Engineer: What surface does this antibody Fv cover? The target is an Asn/Gln amidotransferase domain-containing protein from Sterolibacteriaceae, possibly just one domain of it.

Target: MAYSIDSKVGELLDNAAPRAVIDNLMPELATNPQIGMARGMSLKMIAGFSGGKITKEMLAAVNDELQKL

Starting design: VH: QVQLPESGPRLVKPSETLSLTCSVSGESITNDFNQWTWIRQHPGKGLEWIGNIHYSGTTNYSPSLKTRLTISIDTSKNQFYLRLNSATAADTAVYYCARYLFEPEDEQKIISGMDVWGQGTTVTVSS VL: DIVMTQSPLSLPVTPGEPASISCRSSQSLLNLFGMDSLDWYLQKPGQSPQLLIYLASNRASGVPDRFSGSGSGTYFTLKISRVEAEDVGVYYCMQSVQFPFTFGQGTKVEIK

Folding the sequences together gives this model.
Amino acid sequence: MAYSIDSKVGELLDNAAPRAVIDNLMPELATNPQIGMARGMSLKMIAGFSGGKITKEMLAAVNDELQKL
Amino acid sequence: QVQLPESGPRLVKPSETLSLTCSVSGESITNDFNQWTWIRQHPGKGLEWIGNIHYSGTTNYSPSLKTRLTISIDTSKNQFYLRLNSATAADTAVYYCARYLFEPEDEQKIISGMDVWGQGTTVTVSS
Amino acid sequence: DIVMTQSPLSLPVTPGEPASISCRSSQSLLNLFGMDSLDWYLQKPGQSPQLLIYLASNRASGVPDRFSGSGSGTYFTLKISRVEAEDVGVYYCMQSVQFPFTFGQGTKVEIK
């Protein structure tokens, strides 16, 4: 399966391989109790609303690891 | 235009299972941005969130009901369900289904909230 | 669980006058997106609840502009600039920042 920062966050968290990438590179996101409300949003969309908490550098690093899967 | 009628038995005997159906009309239940939700209201009391389901099958349950509660979905029938085992008189309430929306409209705005509710169905748990 | 506390619980009003209802939460309602996940619902007598305000300050579709929401963090206010007879009912705040979603106890607004 191809995953990226354009994948829905629900898909990234429900599948073991992309979940491990999120747990490693974005642990604050993985532990956020609100993530379930945003299942239909992509990680890129979430970052756009984060007020800079999720930086473009963080997104690029996550995207590189997701695309290796 | 979206409607969420609740249906199911109105009288449930103690220890039996309370079972309700929410039929979704006017849109597909397979919407990424919706959490299909059950709410109840005891006689003369306020609103209580019971739980929800995303069409992917992911559920969230009120901790006070979790051990007795199952929420399920049938995308082919465009319906979702409430099953509450081992009913007691304390489960007597009006039960509502609702659509919880959390959807980006554009880069700066999210539309959110329980914007569509069913009409409610009264369930009485009594001998 | 986040506890939601409304004040007042009963609010008799005179038509044409302003009304204000407050809601306090036991912890911050600021969500992942920097928005306060606080909704206001109205349940008119004999009806299902209806959404008035979402994300603290946004009016839902079809809601008159006499209704406004404000606040942030743990303290929120619903204001009705000029109460009308059709505004009677029970008003609830609700947080959706985390599961379980929780409601305030309700504020009964009625004509005195």
């Amino acid at each position: 399966m191809a995953y990226s920062i354009d994948s829905k966050v629900g898909e990234l968290l429900d599948n073991a391989a992309p979940r491990a990438v999120i747990d490693n590179l974005m642990p604050e996101l993985a532990t956020n109790p609100q993530i379930g409300m945003a299942r239909g949003m992509s990680l890129k969309m979430i970052a756009g609303f984060s007020g800079g908490k999720i930086t473009k550098e963080m997104l690029a690093a996550v995207n590189d690891e997701l695309q290796k899967l | 235009q979206v409607q969420l009628p609740e249906s199911g038995p109105r009288l449930v005997k103690p220890s039996e299972t309370l079972s309700l159906t929410c039929s979704v009309s006017g849109e597909s239940i397979t919407n990424d941005f919706n959490q299909w939700t059950w709410i109840r209201q005891h006689p003369g009391k306020g609103l209580e969130w019971i739980g929800n389901i995303h069409y992917s099958g992911t559920t969230n349950y009120s901790p006070s009901l979790k051990t007795r509660l199952t929420i399920s979905i049938d995308t082919s029938k465009n319906q979702f369900y409430l099953r509450l085992n081992s009913a007691t008189a304390a489960d007597t309430a009006v039960y509502y289904c609702a659509r919880y929306l959390f959807e980006p409209e554009d880069e700066q705005k999210i539309i959110s909230g329980m914007d569509v509710w069913g009409q409610g169905t009264t369930v009485t748990v009594s001998s | 669980d986040i506890v939601m506390t409304q004040s007042p619980l009963s609010l008799p009003v005179t038509p044409g006058e302003p009304a204000s209802i407050s809601c306090r939460s036991s912890q911050s309602l600021l969500n992942l997106f920097g928005m306060d996940s606080l909704d206001w619902y109205l349940q008119k007598p004999g009806q299902s609840p209806q959404l008035l305000i979402y994300l603290a300050s946004n009016r839902a579709s079809g809601v008159p502009d006499r209704f406004s929401g404000s606040g942030s963090g743990t303290y929120f206010t619903l204001k009705i600039s000029r109460v009308e007879a059709e505004d009677v009912g029970v008003y609830y705040c609700m947080q959706s920042v985390q599961f379980p979603f929780t409601f305030g106890q309700g504020t009964k607004v009625e004509i005195k």

Analyst: It covers a helical stretch around the target's Q34 and M37, the loop from A38 to M41, and a greasy helix face bearing I46 and F49, with K8 at the edge. Numbering is sequential along each chain. All structures and outcomes here are computed predictions, untested by experiment.

Engineer: Does heavy-chain F102L bind more or less tightly than our baseline, the starting design?

Analyst: More tightly, by prediction, so it becomes the baseline. In CDR-H3, the phenylalanine rests on the target's M41, whereas leucine lies against M37 and A38. Light-chain F33 gives up its own contact with A38. A branched aliphatic side chain probably fits this spot better than a flat ring.

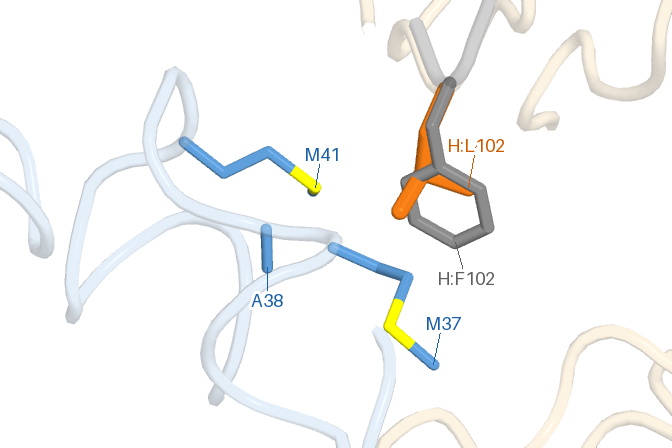
Heavy-chain F102L beside target M37, A38 and M41, with the old side chain gray, the new one orange and target residues blue. Dashes in these pictures mark polar contacts in a single prediction; some don't hold up in repeat predictions, and the text doesn't count them.

Engineer: Should I worry about what heavy-chain P104A does to binding?

Analyst: Yes, binding is predicted to worsen, so proline stays. This CDR-H3 residue spans the target's M41, M45 and F49, and alanine reaches only F49. Heavy-chain F33 also loses target M41, and heavy-chain T58 stops packing against R39. Proline likely supplies both hydrophobic surface and loop stiffness.

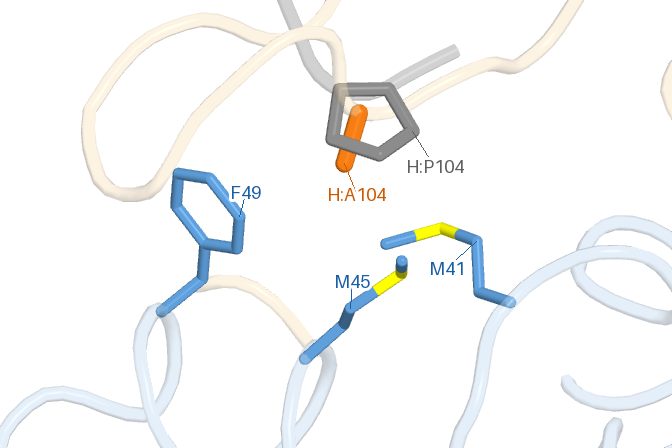
Heavy-chain P104A with target M41, M45 and F49.

Engineer: Where does heavy-chain Q108K stand relative to the baseline?

Analyst: Level in predicted binding, and it isn't adopted. Either side chain at this CDR-H3 position only grazes the target's F49, so the added charge has no evident partner.

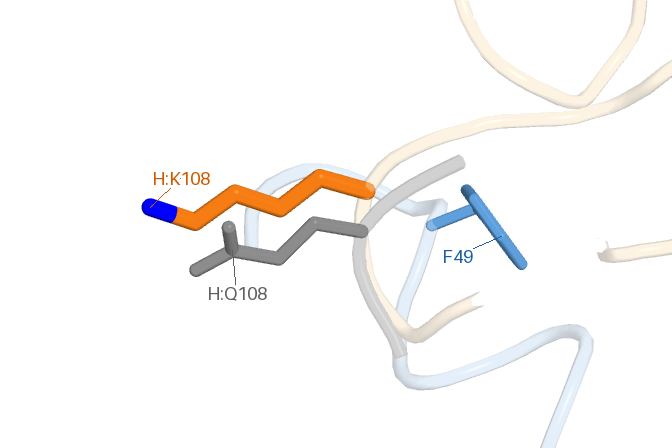
Heavy-chain Q108K near target F49.

Engineer: Does heavy-chain D32P + heavy-chain F33N + light-chain N31F improve recognition of the target?

Analyst: No, predicted recognition is far worse, and the mutant is dropped. In CDR-H1, proline forfeits the aspartate's salt bridge to target K8. Asparagine merely brushes G40, where phenylalanine covers G40 and M41. The new CDR-L1 ring does settle against Q34 and M37, but light-chain F33 trades M41 and F49 for S50. Losing the CDR-H1 contacts is a plausible cause, though I can't divide the blame among three simultaneous swaps.

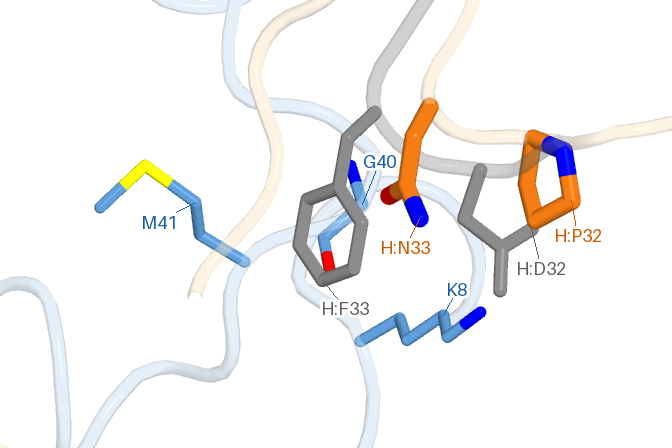
Heavy-chain D32P + F33N with target K8, G40 and M41.

Engineer: Is heavy-chain H54Y + heavy-chain T58K + light-chain L32F worth synthesizing if I want tighter binding?

Analyst: Likely so: predicted binding improves, and all three join the baseline. In CDR-L1, leucine lies against the target's L29, Q34 and I46. Phenylalanine spreads across L29, N32, I35, I46, S50, K53 and I54, keeping the backbone hydrogen bond to Q34 and adding one to K53. The larger ring seems to fill this partly hydrophobic patch more fully.

Both CDR-H2 positions still lean on target R39, although lysine brings a like charge close to it. Light-chain N31 and V97 gain contacts with Q34, while heavy-chain Q35 loses its hydrogen bond to the G36 backbone. This mutant alone can't credit any single swap.

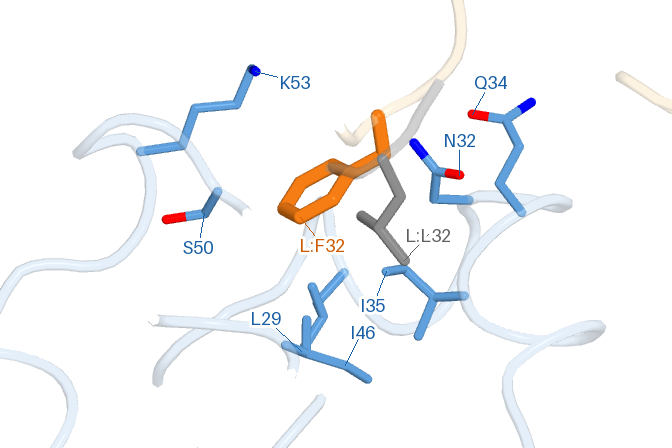
Light-chain L32F among target L29, N32, Q34, I35, I46, S50 and K53.

Engineer: Does heavy-chain G113K bind more or less tightly than that new baseline?

Analyst: More tightly in the prediction, so it carries forward. Neither residue at this CDR-H3 position has a steady contact with the target. Elsewhere, heavy-chain Y54 gains a hydrogen bond to the M37 backbone and light-chain Q98 meets P33, while light-chain F32 loses I46. Replacing a flexible glycine may reshape the loop and shift how the antibody sits, but no direct contact explains the gain.

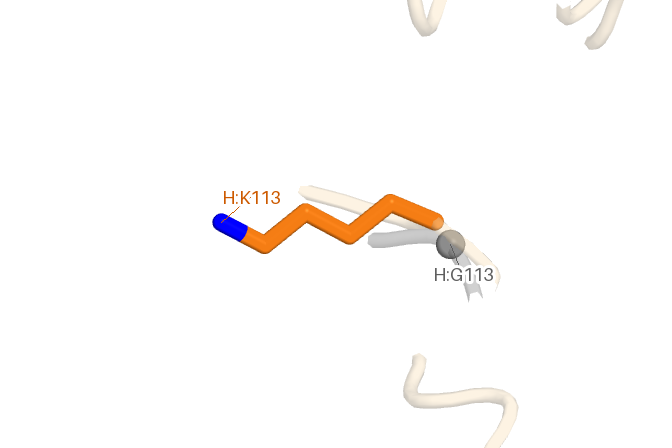
Heavy-chain G113K, with no target residue close enough to draw.

Engineer: On this background, should I worry about heavy-chain Q108K?

Analyst: No, it seems to leave predicted binding alone, and glutamine stays. Both side chains again just skim the target's F49, so the intervening swaps apparently give this position no new role.

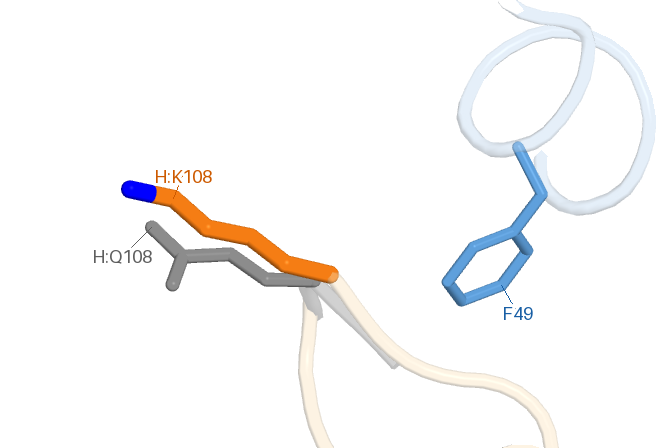
Heavy-chain Q108K beside target F49.

Engineer: Where does heavy-chain Y54R stand against the baseline?

Analyst: Behind it in predicted binding, so tyrosine stays. Arginine preserves the hydrogen bond to the target's M37 backbone and still lies against R39, but it loses the ring's packing on M37. It also puts positive charge near R39, where heavy-chain K58 already sits. Lost packing and repulsion could both contribute.

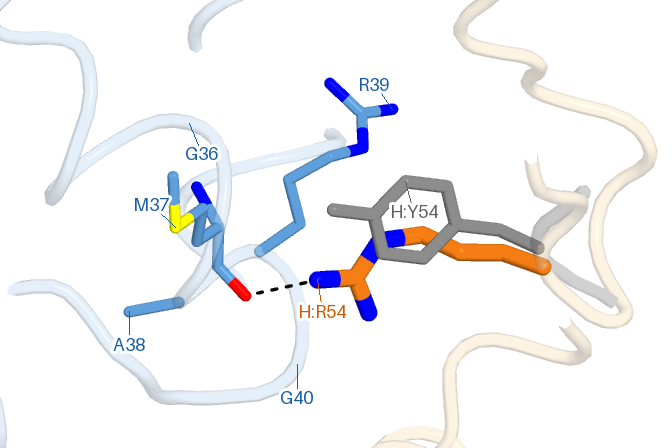
Heavy-chain Y54R beside the target stretch from G36 to G40, including M37 and R39.

Engineer: Does light-chain S96Y improve recognition?

Analyst: No, predicted recognition is unaffected, and serine stays. This CDR-L3 residue hardly reaches the target's M37, and the much larger tyrosine gets no more purchase on it.

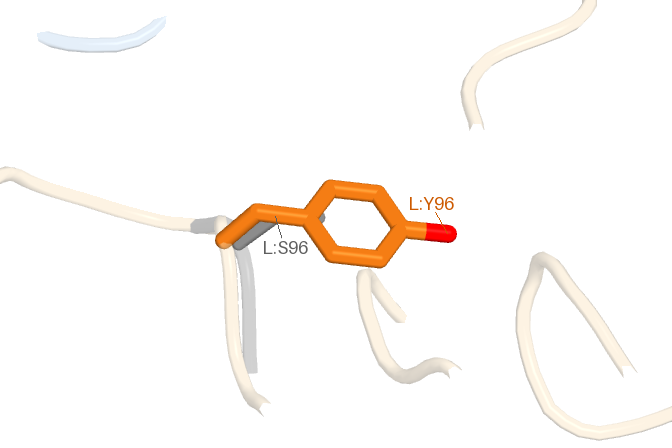
Light-chain S96Y, with no target residue near enough to show.

Engineer: Is light-chain S96R worth making for tighter binding?

Analyst: Probably not. Computed binding looks unchanged, so the baseline stands. Arginine has the same glancing contact with target M37 as serine, and forms no salt bridge to the target.

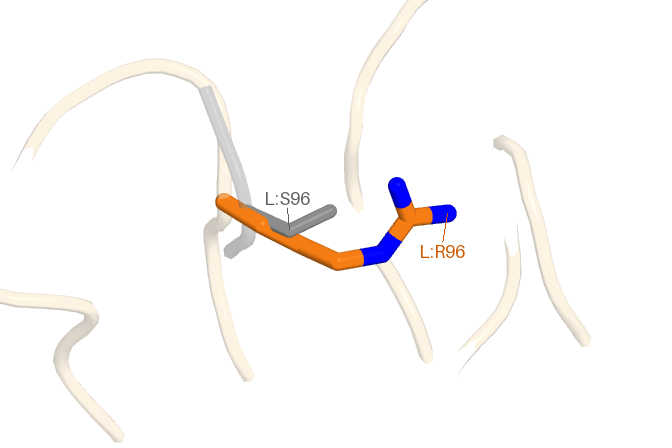
Light-chain S96R, with no target residue within drawing range.

Engineer: Does heavy-chain F33V bind more or less tightly than the baseline?

Analyst: Less tightly, by prediction, so we keep phenylalanine. Its ring covers the target's G40 and M41, while valine scarcely reaches G40. Heavy-chain Y54 also loses its hydrogen bond to M37, and heavy-chain K58 comes off R39. Contacts gained elsewhere with M45, Q34 and A38 don't compensate. Glycine leaves the target backbone exposed, which likely suits a broad ring. Valine is hydrophobic but apparently too short, and the earlier asparagine loses the same packing.

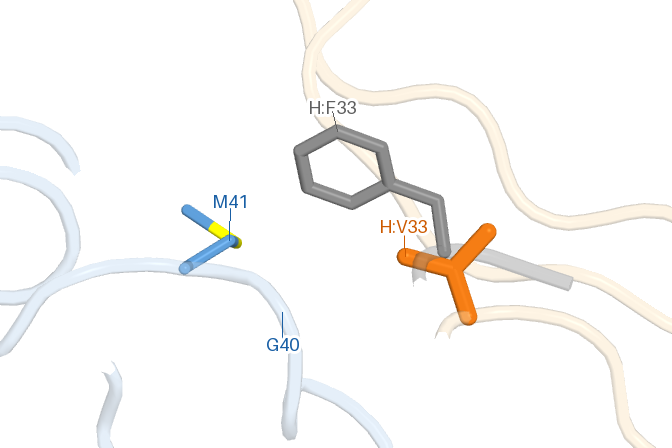
Heavy-chain F33V with target G40 and M41.

Engineer: Should I worry about light-chain F33L?

Analyst: Yes, binding is predicted to worsen sharply, and the swap is dropped. Leucine at this CDR-L1 position still meets the target's I46 and F49, so its own contacts don't explain so large a fall. Its surroundings do shift: light-chain N31 loses Q34, light-chain F32 trades N32 for Q34 and A38, and the heavy-chain Y54 hydrogen bond moves from M37 to G36. The aromatic ring may fit against F49 in a way that holds the wider interface in register.

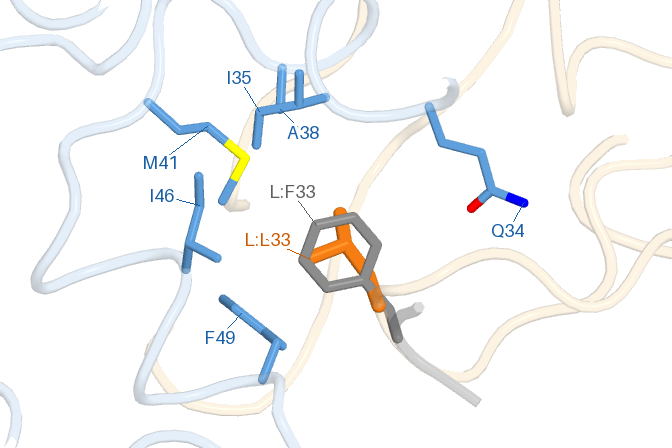
Light-chain F33L among target Q34, I35, A38, M41, I46 and F49.

Engineer: Where does heavy-chain Y54A + light-chain N31S + light-chain F101I stand?

Analyst: Behind the baseline in predicted binding, so none is kept. Alanine gives up tyrosine's hydrogen bond and packing at target M37 and hardly reaches R39. Isoleucine in CDR-L3 also lets go of M37, while serine keeps the contact with Q34. Heavy-chain Y100 picks up M37, and hydrogen bonds appear from heavy-chain D32 to G40 and heavy-chain S56 to R39, without making up the deficit. Removing two rings from M37 may be the cost, but no swap is isolated here.

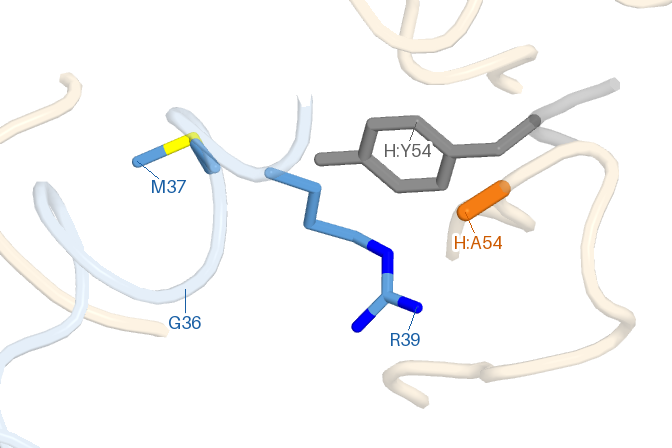
Heavy-chain Y54A with target G36, M37 and R39.

Engineer: Does light-chain S96T improve recognition?

Analyst: No, the prediction is unchanged, and serine remains. Threonine also only skirts the target's M37. With tyrosine and arginine equally neutral, this position seems indifferent to size and positive charge.

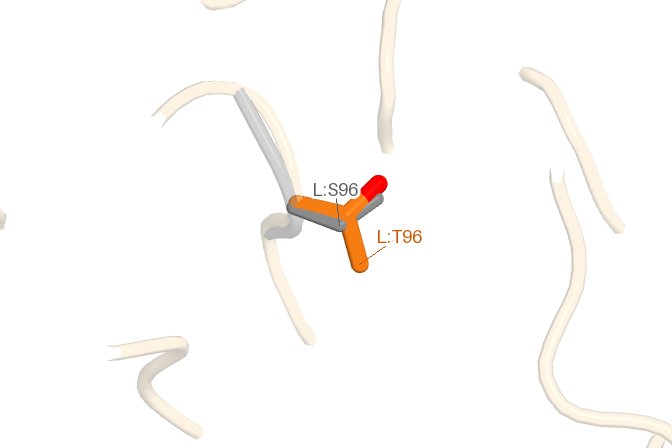
Light-chain S96T, with no target residue close enough to appear.

Engineer: Is light-chain F101M worth synthesizing for tighter binding?

Analyst: Probably not. Modelled binding is about the same, and phenylalanine stays. Methionine loosens the contact with target M37 to a light touch, while light-chain F33 gains A38. So this ring looks dispensable. That casts more suspicion on heavy-chain Y54A in the earlier triple mutant, though isoleucine needn't behave like methionine.

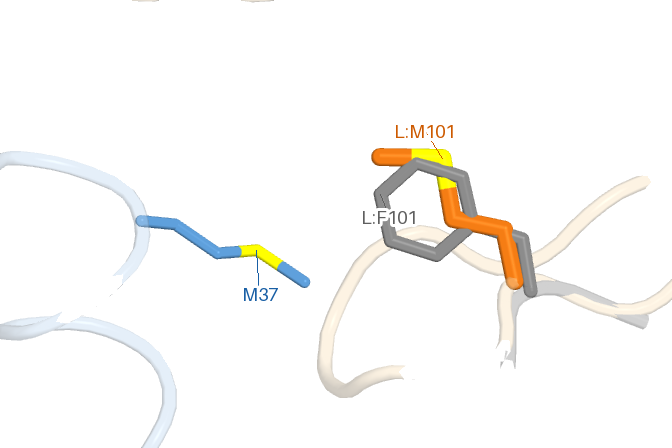
Light-chain F101M beside target M37.

Engineer: Does heavy-chain K58T, restoring the starting residue, bind more or less tightly?

Analyst: Less tightly in the prediction, so lysine stays. Threonine keeps the packing against target R39 and adds a hydrogen bond to it, so the contacts don't explain the loss. Lysine may benefit from longer-range attraction to the target's nearby D14, but that is conjecture. This reversal does show that lysine contributes to the present baseline's predicted binding, despite sitting beside an arginine.

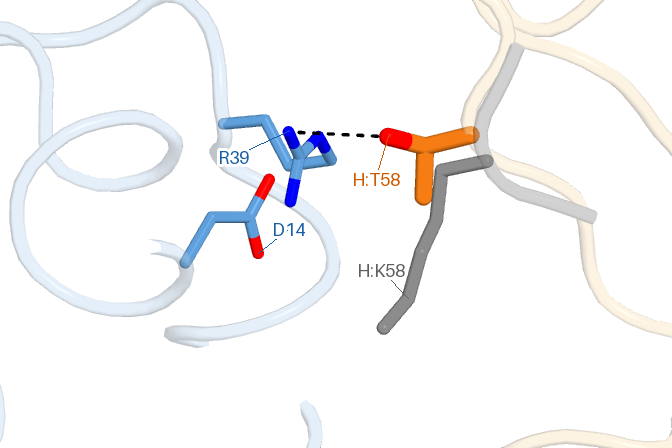
Heavy-chain K58T with target D14 and R39.

Engineer: Should I worry about heavy-chain K109L?

Analyst: No, predicted binding holds steady, and the baseline is unchanged. Lysine and leucine both just brush the target's F49 from CDR-H3. A greasier side chain presumably gains little when it can't settle against the ring.

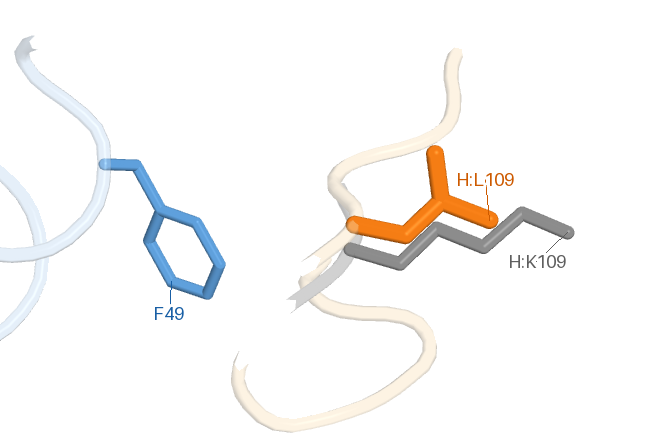
Heavy-chain K109L near target F49.

Engineer: Which design comes out best overall?

Analyst: The one carrying heavy-chain H54Y + T58K + F102L + G113K and light-chain L32F. Its predicted binding is far better than the starting design's, and its modelled interface is confident.

Final design: VH: QVQLPESGPRLVKPSETLSLTCSVSGESITNDFNQWTWIRQHPGKGLEWIGNIYYSGKTNYSPSLKTRLTISIDTSKNQFYLRLNSATAADTAVYYCARYLLEPEDEQKIISKMDVWGQGTTVTVSS VL: DIVMTQSPLSLPVTPGEPASISCRSSQSLLNFFGMDSLDWYLQKPGQSPQLLIYLASNRASGVPDRFSGSGSGTYFTLKISRVEAEDVGVYYCMQSVQFPFTFGQGTKVEIK

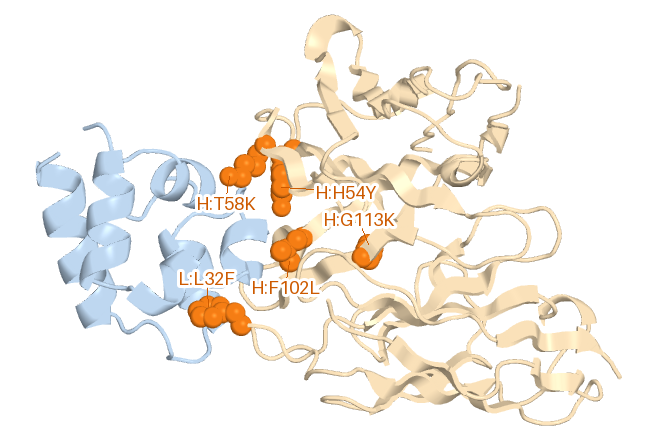
The whole final complex, with the target pale blue, the binder pale orange and side chains that differ from the start as orange spheres.

Engineer: What does this target want from a binder?

Analyst: The predictions favor well-fitted hydrophobic cover, with rings in particular places. Keep light-chain F33 against the target's I46 and F49, and heavy-chain F33 over G40 and M41. Heavy-chain Y54 offers both a ring and a hydrogen bond at M37. Light-chain F32 covers the broad patch around L29, I35 and I54, though its benefit is never isolated. In CDR-H3, the predictions prefer leucine to phenylalanine at heavy-chain 102, against M37 and A38, and proline to alanine at 104, against M41 and F49.

Among charged residues, they favor lysine at heavy-chain 58 and 113, for reasons the contacts leave open. Heavy-chain D32 pairs with target K8, and is only ever removed alongside other swaps.

They argue against shrinking either F33, or replacing heavy-chain Y54 with arginine beside target R39. Expect little from swaps at light-chain 96 or heavy-chain 108 and 109, which hardly engage the target.